# Minibinder replacements against a Chryseobacterium ATP-binding protein

Target, a Chryseobacterium ATP-binding protein or one domain of it: MIAETTITTEQRRNLFLCLKEALNNAYKHSRSDRLTLSFIQQEKEFMMKISDNGIGIDPGKPEGNGLRNMKRRMQEQNGHCEVTTEDGTHLFFRIEL

Starting minibinder, 82 residues: SRRYYFKVEGGEKRLYYYDEDDELRYVILSDEEFKLLKEFFDYLYSIPGDNVTVEKIVKYDEDGNEILRIEIIFNPDGSLNQ

Modelled complex:
Amino acid sequence: MIAETTITTEQRRNLFLCLKEALNNAYKHSRSDRLTLSFIQQEKEFMMKISDNGIGIDPGKPEGNGLRNMKRRMQEQNGHCEVTTEDGTHLFFRIEL
Amino acid sequence: SRRYYFKVEGGEKRLYYYDEDDELRYVILSDEEFKLLKEFFDYLYSIPGDNVTVEKIVKYDEDGNEILRIEIIFNPDGSLNQ
């Protein structure tokens, strides 16, 4: 079933900006030497997962503007951004189709 | 040097790449993957130097979901700071 359930141009643009921010964070701040990008296409959901093999987010530091902005971008686009920090930084982006 | 390229052939959206044996391979992309990755790879190519490398592109099925996975390696000398 192919429906009208593709992401919009604006949603795709915001995913790209989040992807760009995530790459910069992994390279500059995580002491990572590897980034894994995954796309999972489902009937009602488009998912993008970004993982690095660095040290994760420093719990002694407040949440940075980059992560806060990525969460805001997804919320404004009827999507979600979640982060986990065990064994690197792992970002989940989901947009309901 | 560009080791990857995007192409539409017969309505099929493809990302071509060279594997570890220098053999040309491709994966088939959804419309969303094609558009997003094309912008992302353009960004990667804009980074000065050879310090970010796409090491692996695979598409596989896991628990009934089709997954496209891309692995990117950073060179240790911090070339993204340039």
């Amino acid at each position: 079933m192919i429906a009208e359930t593709t992401i919009t141009t604006e949603q795709r643009r915001n995913l790209f900006l989040c992807l760009k921010e995530a790459l910069n964070n992994a390279y500059k701040h995580s002491r990572s030497d590897r980034l894994t990008l995954s796309f999972i296409q489902q009937e009602k959901e488009f998912m993008m997962k970004i993982s690095d093999n660095g040290i994760g987010i420093d719990p002694g530091k407040p949440e940075g503007n980059g992560l806060r902005n990525m969460k805001r971008r997804m919320q404004e686009q009827n999507g979600h951004c979640e982060v986990t920090t065990e064994d690197g930084t792992h970002l989940f982006f989901r947009i309901e189709l | 040097s560009r080791r990857y390229y995007f192409k539409v052939e017969g309505g099929e959206k493809r990302l071509y790449y060279y594997d570890e044996d220098d053999e040309l391979r491709y994966v088939i992309l959804s419309d969303e993957e094609f558009k997003l990755l094309k912008e992302f790879f353009d960004y990667l190519y804009s980074i000065p130097g050879d310090n970010v490398t796409v090491e692996k592109i695979v598409k596989y099925d896991e628990d009934g979901n089709e997954i496209l996975r891309i692995e990117i390696i950073f060179n240790p000398d911090g070339s993204l700071n340039q």

The site combined a target helix, bearing Arg12, Phe16, Leu19, Leu23 and Tyr27, with a strand running from Arg34 to Gln42. The binder laid its helix across both and paired its own fifth strand with the target's, backbone to backbone.

All structures were modeled, and every binding outcome is a prediction drawn from them, not a measurement. Each candidate made replacements in the baseline, the best binder so far, and was compared with it.

## Candidate 1

For lysine 35 to leucine with isoleucine 67 to valine, the predicted binding outlook was negative. Leu35, in the binder's helix, removed a positive charge beside target Arg12, and the shorter Val67 still met target Ile40. Binder Asn65, however, lost target Ile40 and Gln42, suggesting a loosened end of the strand pairing. The starting design remained the baseline.

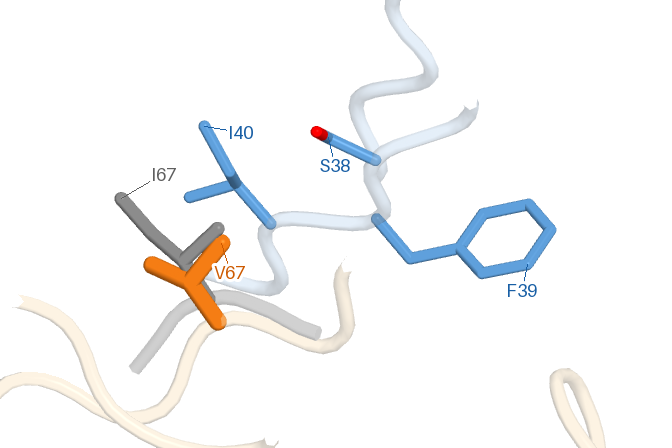
Isoleucine 67 to valine near target Ser38, Phe39 and Ile40, with the old side chain gray, the new one orange and target residues blue. Here and below, any dashes link polar atoms that lie close in one sampled model; only those that persist from model to model count as bonds in the text.

## Candidate 2

Lysine 35 to leucine with valine 52 to isoleucine had a favorable predicted effect on binding. Leu35 again lay against target Arg12 without charge repulsion. In a binder loop, Ile52 reached target Tyr27, which valine had not steadily touched. Since Leu35 also appeared in candidate 1, it did not guarantee a gain. Both replacements entered the baseline.

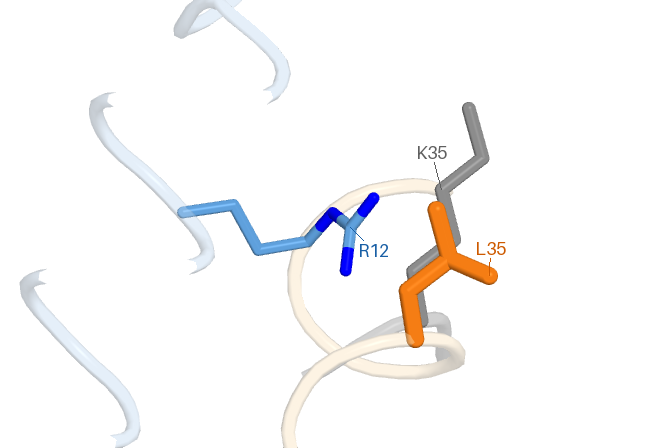
Lysine 35 to leucine beside target Arg12.

## Candidate 3

Tyrosine 43 to aspartate with isoleucine 73 to glutamate was predicted to weaken binding greatly. Binder Tyr43 had covered target Phe16, Lys20 and Leu23 and hydrogen-bonded to Asn24; aspartate kept only Lys20, adding a salt bridge. Binder Glu73 merely grazed target Arg34, where isoleucine had rested. Complementary charge apparently could not replace nonpolar contact. The baseline stood.

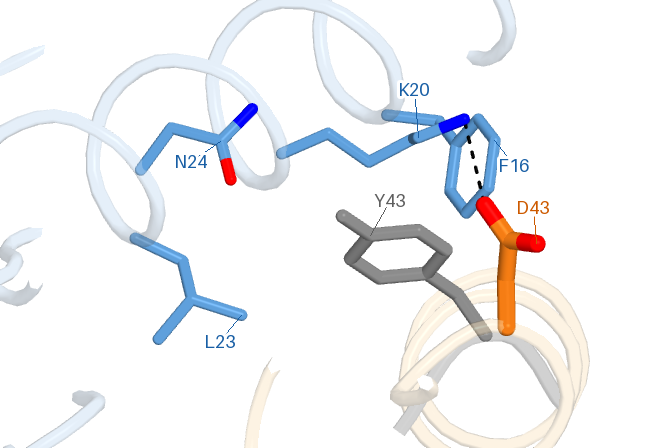
Tyrosine 43 to aspartate by target Phe16, Lys20, Leu23 and Asn24.

## Candidate 4

With glutamate 33 to aspartate and isoleucine 73 to tyrosine, the modeled outlook was strongly negative. The new side chains kept their respective target partners, Phe39 and Arg34, so direct contacts explained little. Elsewhere, binder Glu55 lost its salt bridge to target Arg34, and binder Ile70 left target Leu37. Neither replacement was kept.

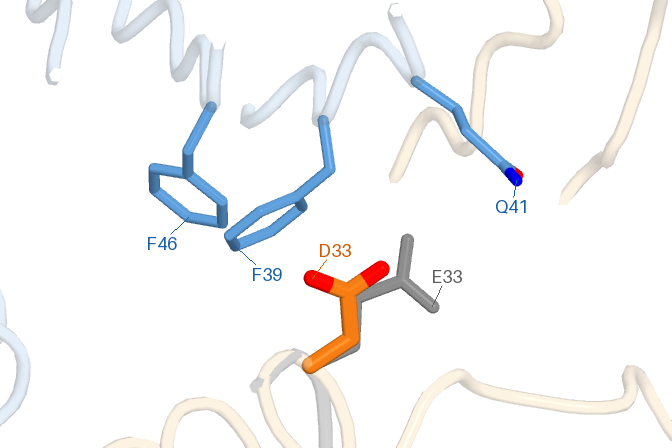
Glutamate 33 to aspartate near target Phe39, Gln41 and Phe46.

## Candidate 5

The computed effect of serine 30 to alanine with tyrosine 43 to aspartate was highly unfavorable. Binder position 30 only brushed target Gln41 in either form. Asp43 again bridged to target Lys20, this time retaining Phe16 but losing Leu23 and Asn24. The repeated decline suggested that a short, charged residue suited this largely nonpolar patch poorly. Both were dropped.

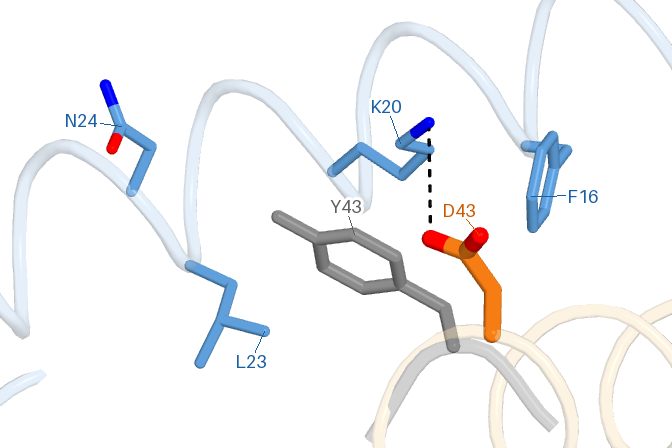
Tyrosine 43 to aspartate facing target Phe16, Lys20, Leu23 and Asn24.

## Candidate 6

Glutamate 33 to leucine with phenylalanine 74 to tryptophan was predicted to strengthen binding. Leu33, in the binder's helix, touched target Phe46 as well as Phe39, giving those rings a hydrophobic neighbor. Trp74, just past the binder's pairing strand, traded target Leu23 for Arg34 and hydrogen-bonded to the backbone of target Ser32, which a phenylalanine side chain cannot do. Binder Ser30 also gained a hydrogen bond to target Thr6. Either replacement could have contributed, and both joined the baseline.

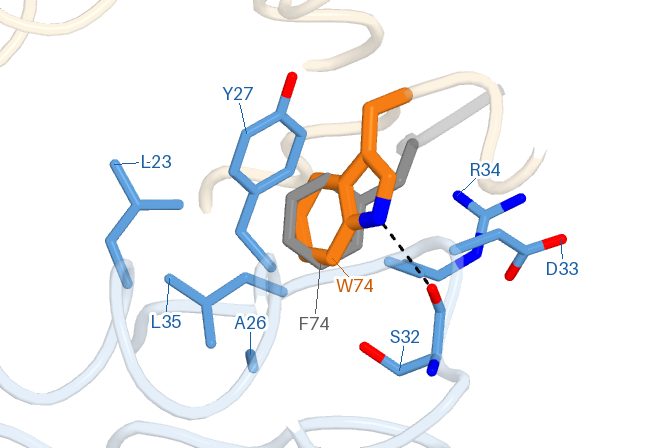
Phenylalanine 74 to tryptophan among target Leu23, Tyr27, Ser32, Asp33, Arg34 and Leu35.

## Candidate 7

For serine 30 to asparagine with glutamate 55 to leucine, the predicted outlook was negative. Asn30 lost the serine's hydrogen bond to target Thr6, and uncharged Leu55 could not keep the salt bridge to target Arg34. Either polar link may have mattered. The baseline was unchanged.

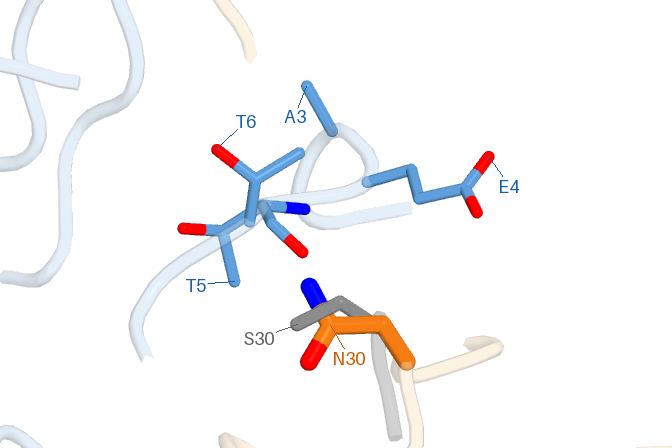
Serine 30 to asparagine near target Ala3, Glu4, Thr5 and Thr6.

## Candidate 8

Glutamate 39 to leucine with isoleucine 72 to lysine had a strongly unfavorable computed effect. Binder Leu39 stayed against target Phe16 but gave up the salt bridge to Arg12. Binder Lys72 preserved the backbone bond to target Leu35 while losing Leu37. A charge was probably ill suited beside these leucines. The pair was discarded.

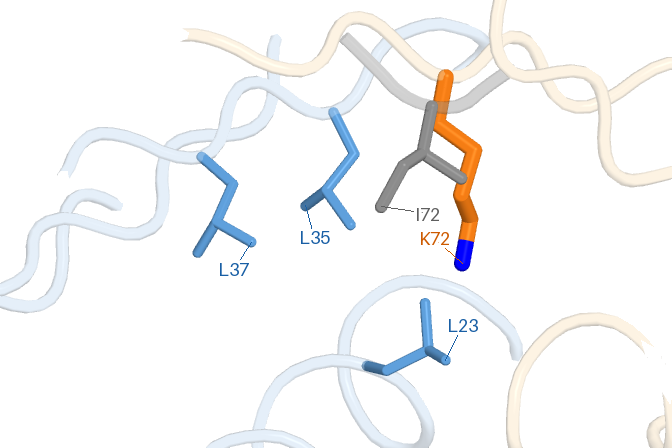
Isoleucine 72 to lysine near target Leu23, Leu35 and Leu37.

## Candidate 9

Reverting isoleucine 52 to valine and tryptophan 74 to phenylalanine was predicted to weaken binding. Val52 still reached target Tyr27 here. Phe74 regained target Leu23 but lost Arg34 and the hydrogen bond to Ser32. That pointed toward the tryptophan, although the double reversion did not isolate it. The baseline kept both larger residues.

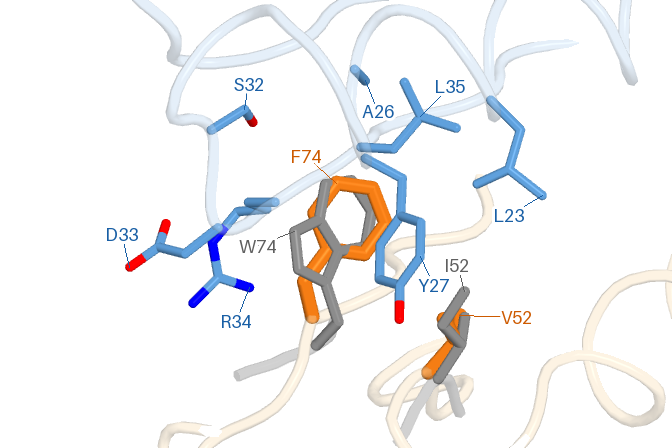
Tryptophan 74 to phenylalanine and isoleucine 52 to valine, with target Leu23, Tyr27, Ser32 and Arg34.

## Candidate 10

With leucine 33 to alanine and serine 79 to glycine, the modeled outlook was sharply negative. Ala33 fell short of target Phe39 and Phe46. Binder loop position 79 had no lasting target contact before or after, making the uncovered rings the more visible explanation, though glycine could have loosened the loop. Neither was retained.

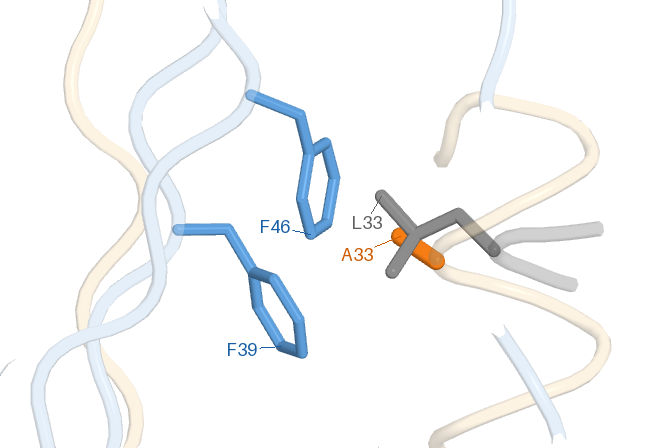
Leucine 33 to alanine opposite target Phe39 and Phe46.

## Candidate 11

The predicted effect of leucine 33 to glutamate with leucine 37 to serine was unfavorable. Binder Glu33 held target Phe39 but not Phe46, and binder Ser37 scarcely reached Phe39, where leucine had rested. Both replacements made the helix more polar opposite an aromatic patch, a plausible cost. The baseline stood.

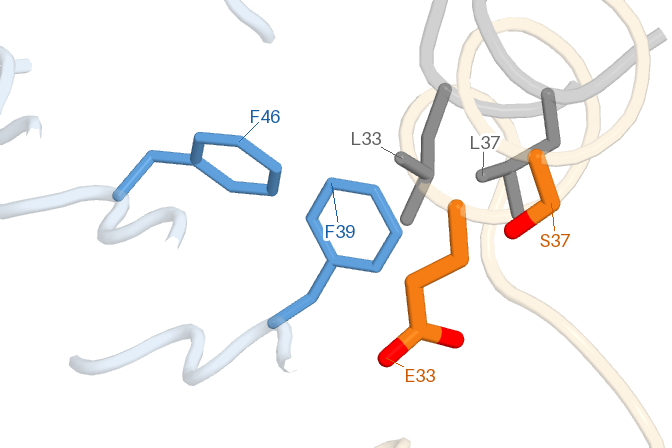
Leucine 33 to glutamate and leucine 37 to serine by target Phe39 and Phe46.

## Candidate 12

Isoleucine 47 to threonine with asparagine 51 to tyrosine was expected to weaken binding greatly. Thr47 lost a marginal contact with target Leu23, and Tyr51 lost the asparagine's hydrogen bond to target Tyr27. Binder Ile52 also left Tyr27, suggesting that this loop no longer seated against the target helix. Both were dropped.

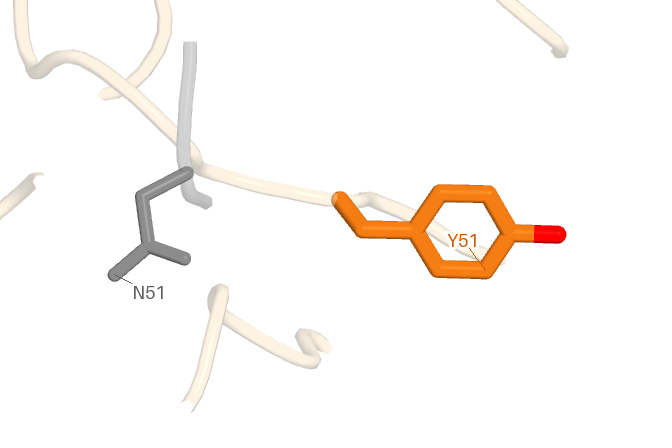
Asparagine 51 to tyrosine, with the old binder overlaid on the new pose and no target residue near enough to draw.

## Candidate 13

For glutamate 39 to phenylalanine with phenylalanine 40 to methionine, the computed outlook was negative. Binder Phe39 met target Phe16 but could not bridge to Arg12. Binder Phe40 had spanned target Phe16, Leu19, Leu23 and Leu37; methionine kept only Leu19 and Leu37. A flexible chain seemed to fill this space less well than a ring. The baseline was unchanged.

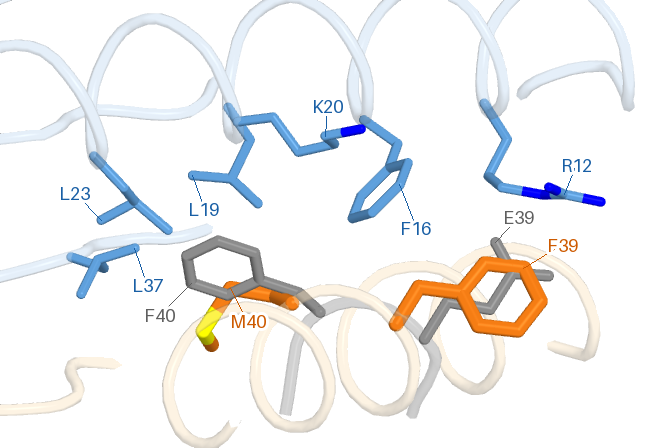
Phenylalanine 40 to methionine and glutamate 39 to phenylalanine, with target Arg12, Phe16, Leu19, Leu23 and Leu37.

## Candidate 14

Arginine 69 to glutamine with isoleucine 73 to tyrosine had an unfavorable modeled effect. On the binder's pairing strand, Gln69 kept target Thr36 and added a hydrogen bond to Ser38. Tyr73 stayed against target Arg34, but binder Glu55 lost its bridge to that arginine, as in candidate 4. The bulky ring may have disturbed it. Neither was kept.

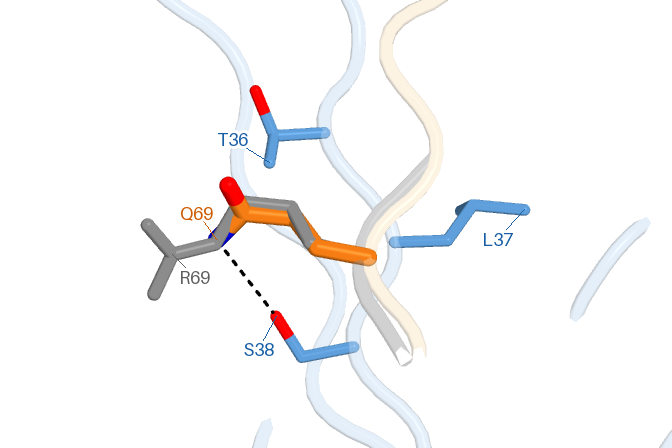
Arginine 69 to glutamine by target Thr36, Leu37 and Ser38.

## Candidate 15

Leucine 33 to glutamine with serine 79 to alanine was predicted to weaken binding substantially. Gln33 touched target Phe39 but missed Phe46, as glutamate had, so avoiding a charge seemed insufficient. Ala79 stayed clear of the target, though an indirect effect remained possible. The pair was discarded.

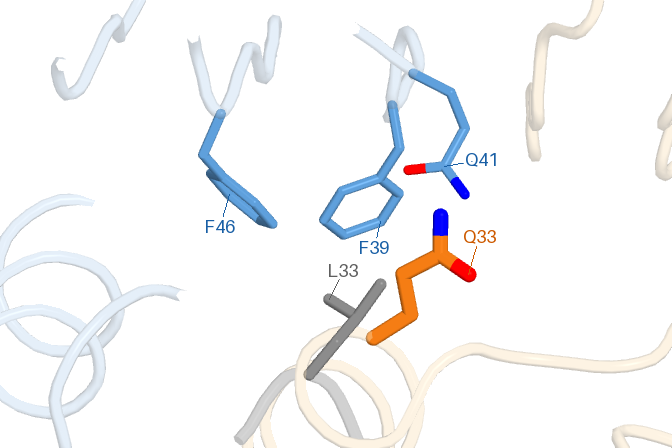
Leucine 33 to glutamine near target Phe39, Gln41 and Phe46.

## Candidate 16

With phenylalanine 40 to leucine and isoleucine 72 to valine, the predicted outlook was strongly negative. Leu40 retained only target Leu19. Val72 kept its backbone bond to target Leu35 but, like Leu40, lost target Leu37. Both remained hydrophobic, so the likely problem was an underfilled core. The baseline stood.

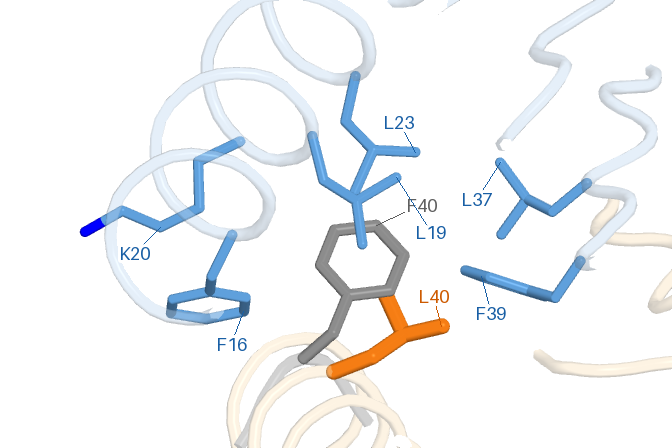
Phenylalanine 40 to leucine among target Phe16, Leu19, Leu23 and Leu37.

## Candidate 17

The computed effect of leucine 36 to isoleucine with serine 79 to aspartate was highly unfavorable. Ile36 held target Arg12 and Leu15 but lost Phe16 and Leu19; branching nearer the backbone probably fitted this helical position poorly. Asp79 made no lasting contact. Still, every candidate altering binder Ser79 had fared much worse, so its role stayed unresolved. Both were dropped.

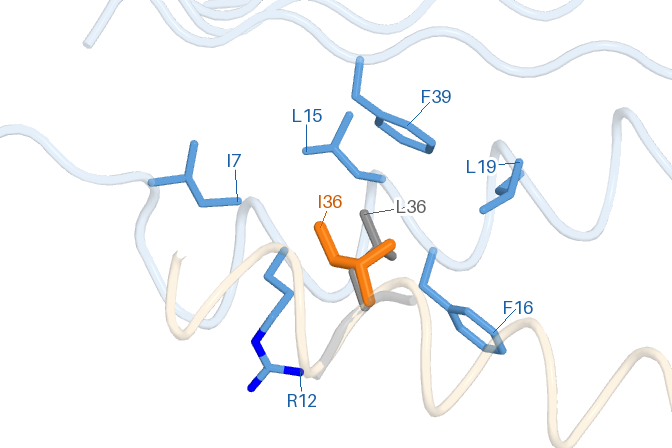
Leucine 36 to isoleucine by target Arg12, Leu15, Phe16 and Leu19.

## Candidate 18

Tyrosine 43 to valine with glutamate 66 to leucine was expected to weaken binding greatly. Val43 still touched target Phe16, Lys20 and Leu23, and binder position 66 stayed peripheral, so neither contact pattern explained the decline. Binder Phe40 did lose target Phe16 and Leu23, perhaps because the tyrosine had supported it. Neither replacement was retained.

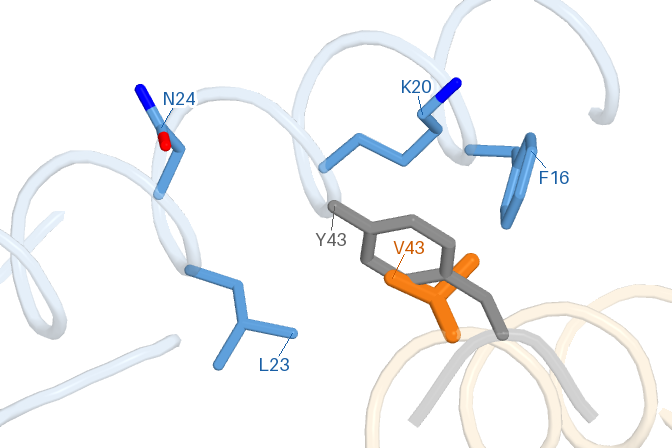
Tyrosine 43 to valine facing target Phe16, Lys20, Leu23 and Asn24.

## Candidate 19

For arginine 69 to glutamine with isoleucine 72 to tryptophan, the modeled outlook was negative. Gln69 again hydrogen-bonded to target Ser38, and Trp72 lay against target Leu35 as well as Leu37. However, binder Ser30 left target Thr6, and binder Glu55 lost its bridge to target Arg34. Those losses also occurred in candidate 14, so the shared glutamine may have contributed. The baseline was unchanged.

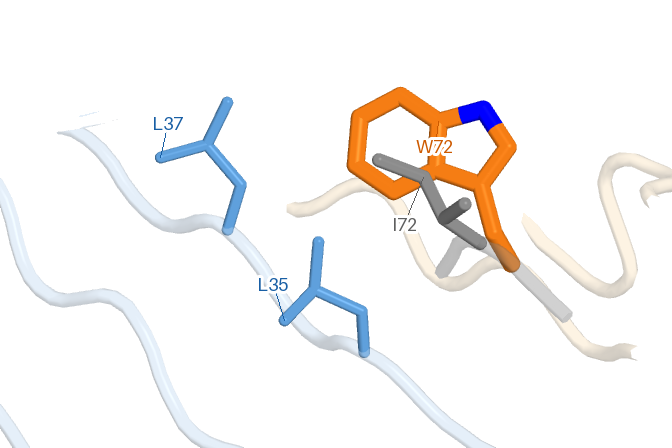
Isoleucine 72 to tryptophan beside target Leu35 and Leu37.

## The resulting design

Candidate 6 was the best overall, with a confidently modeled interface and better predicted binding than the start. It carried glutamate 33 to leucine, lysine 35 to leucine, valine 52 to isoleucine and phenylalanine 74 to tryptophan.

Final sequence: SRRYYFKVEGGEKRLYYYDEDDELRYVILSDELFLLLKEFFDYLYSIPGDNITVEKIVKYDEDGNEILRIEIIWNPDGSLNQ

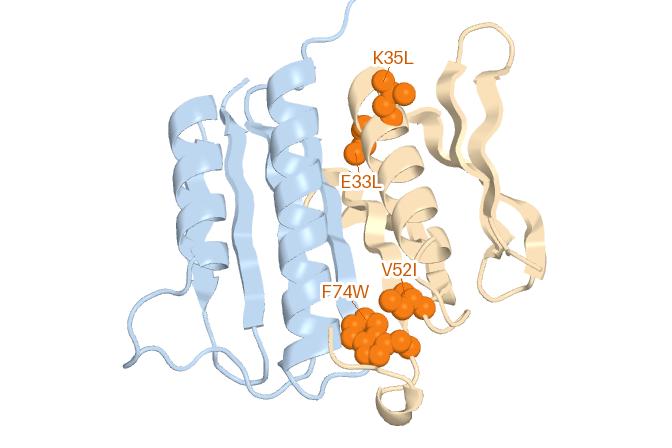
The final complex, with the target pale blue, the binder pale orange and side chains differing from the start as orange spheres.

## What the target wants

Because replacements came in pairs, these preferences are inferences. The predictions favored a well-filled hydrophobic face on the binder's helix: Leu33 and Leu37 against the target's Phe39 and Phe46 patch, Leu36 and Phe40 against target Phe16 and Leu19, and aromatic Tyr43 over target Lys20 and Leu23. Beside target Arg12, they favored uncharged Leu35 and acidic Glu39.

Along the target strand, they favored intact backbone pairing through binder positions 68, 70, 72 and 74, with isoleucine at 72 and tryptophan at 74 reaching target Ser32. At the rim, they favored binder Asn51 and Ile52 against target Tyr27, binder Ser30 bonded to target Thr6, and binder Glu55 bridging to target Arg34.

The predictions argued against smaller or polar side chains on the hydrophobic face, a charge at binder position 72 or 73, and accepting a new salt bridge or hydrogen bond at the expense of established contacts.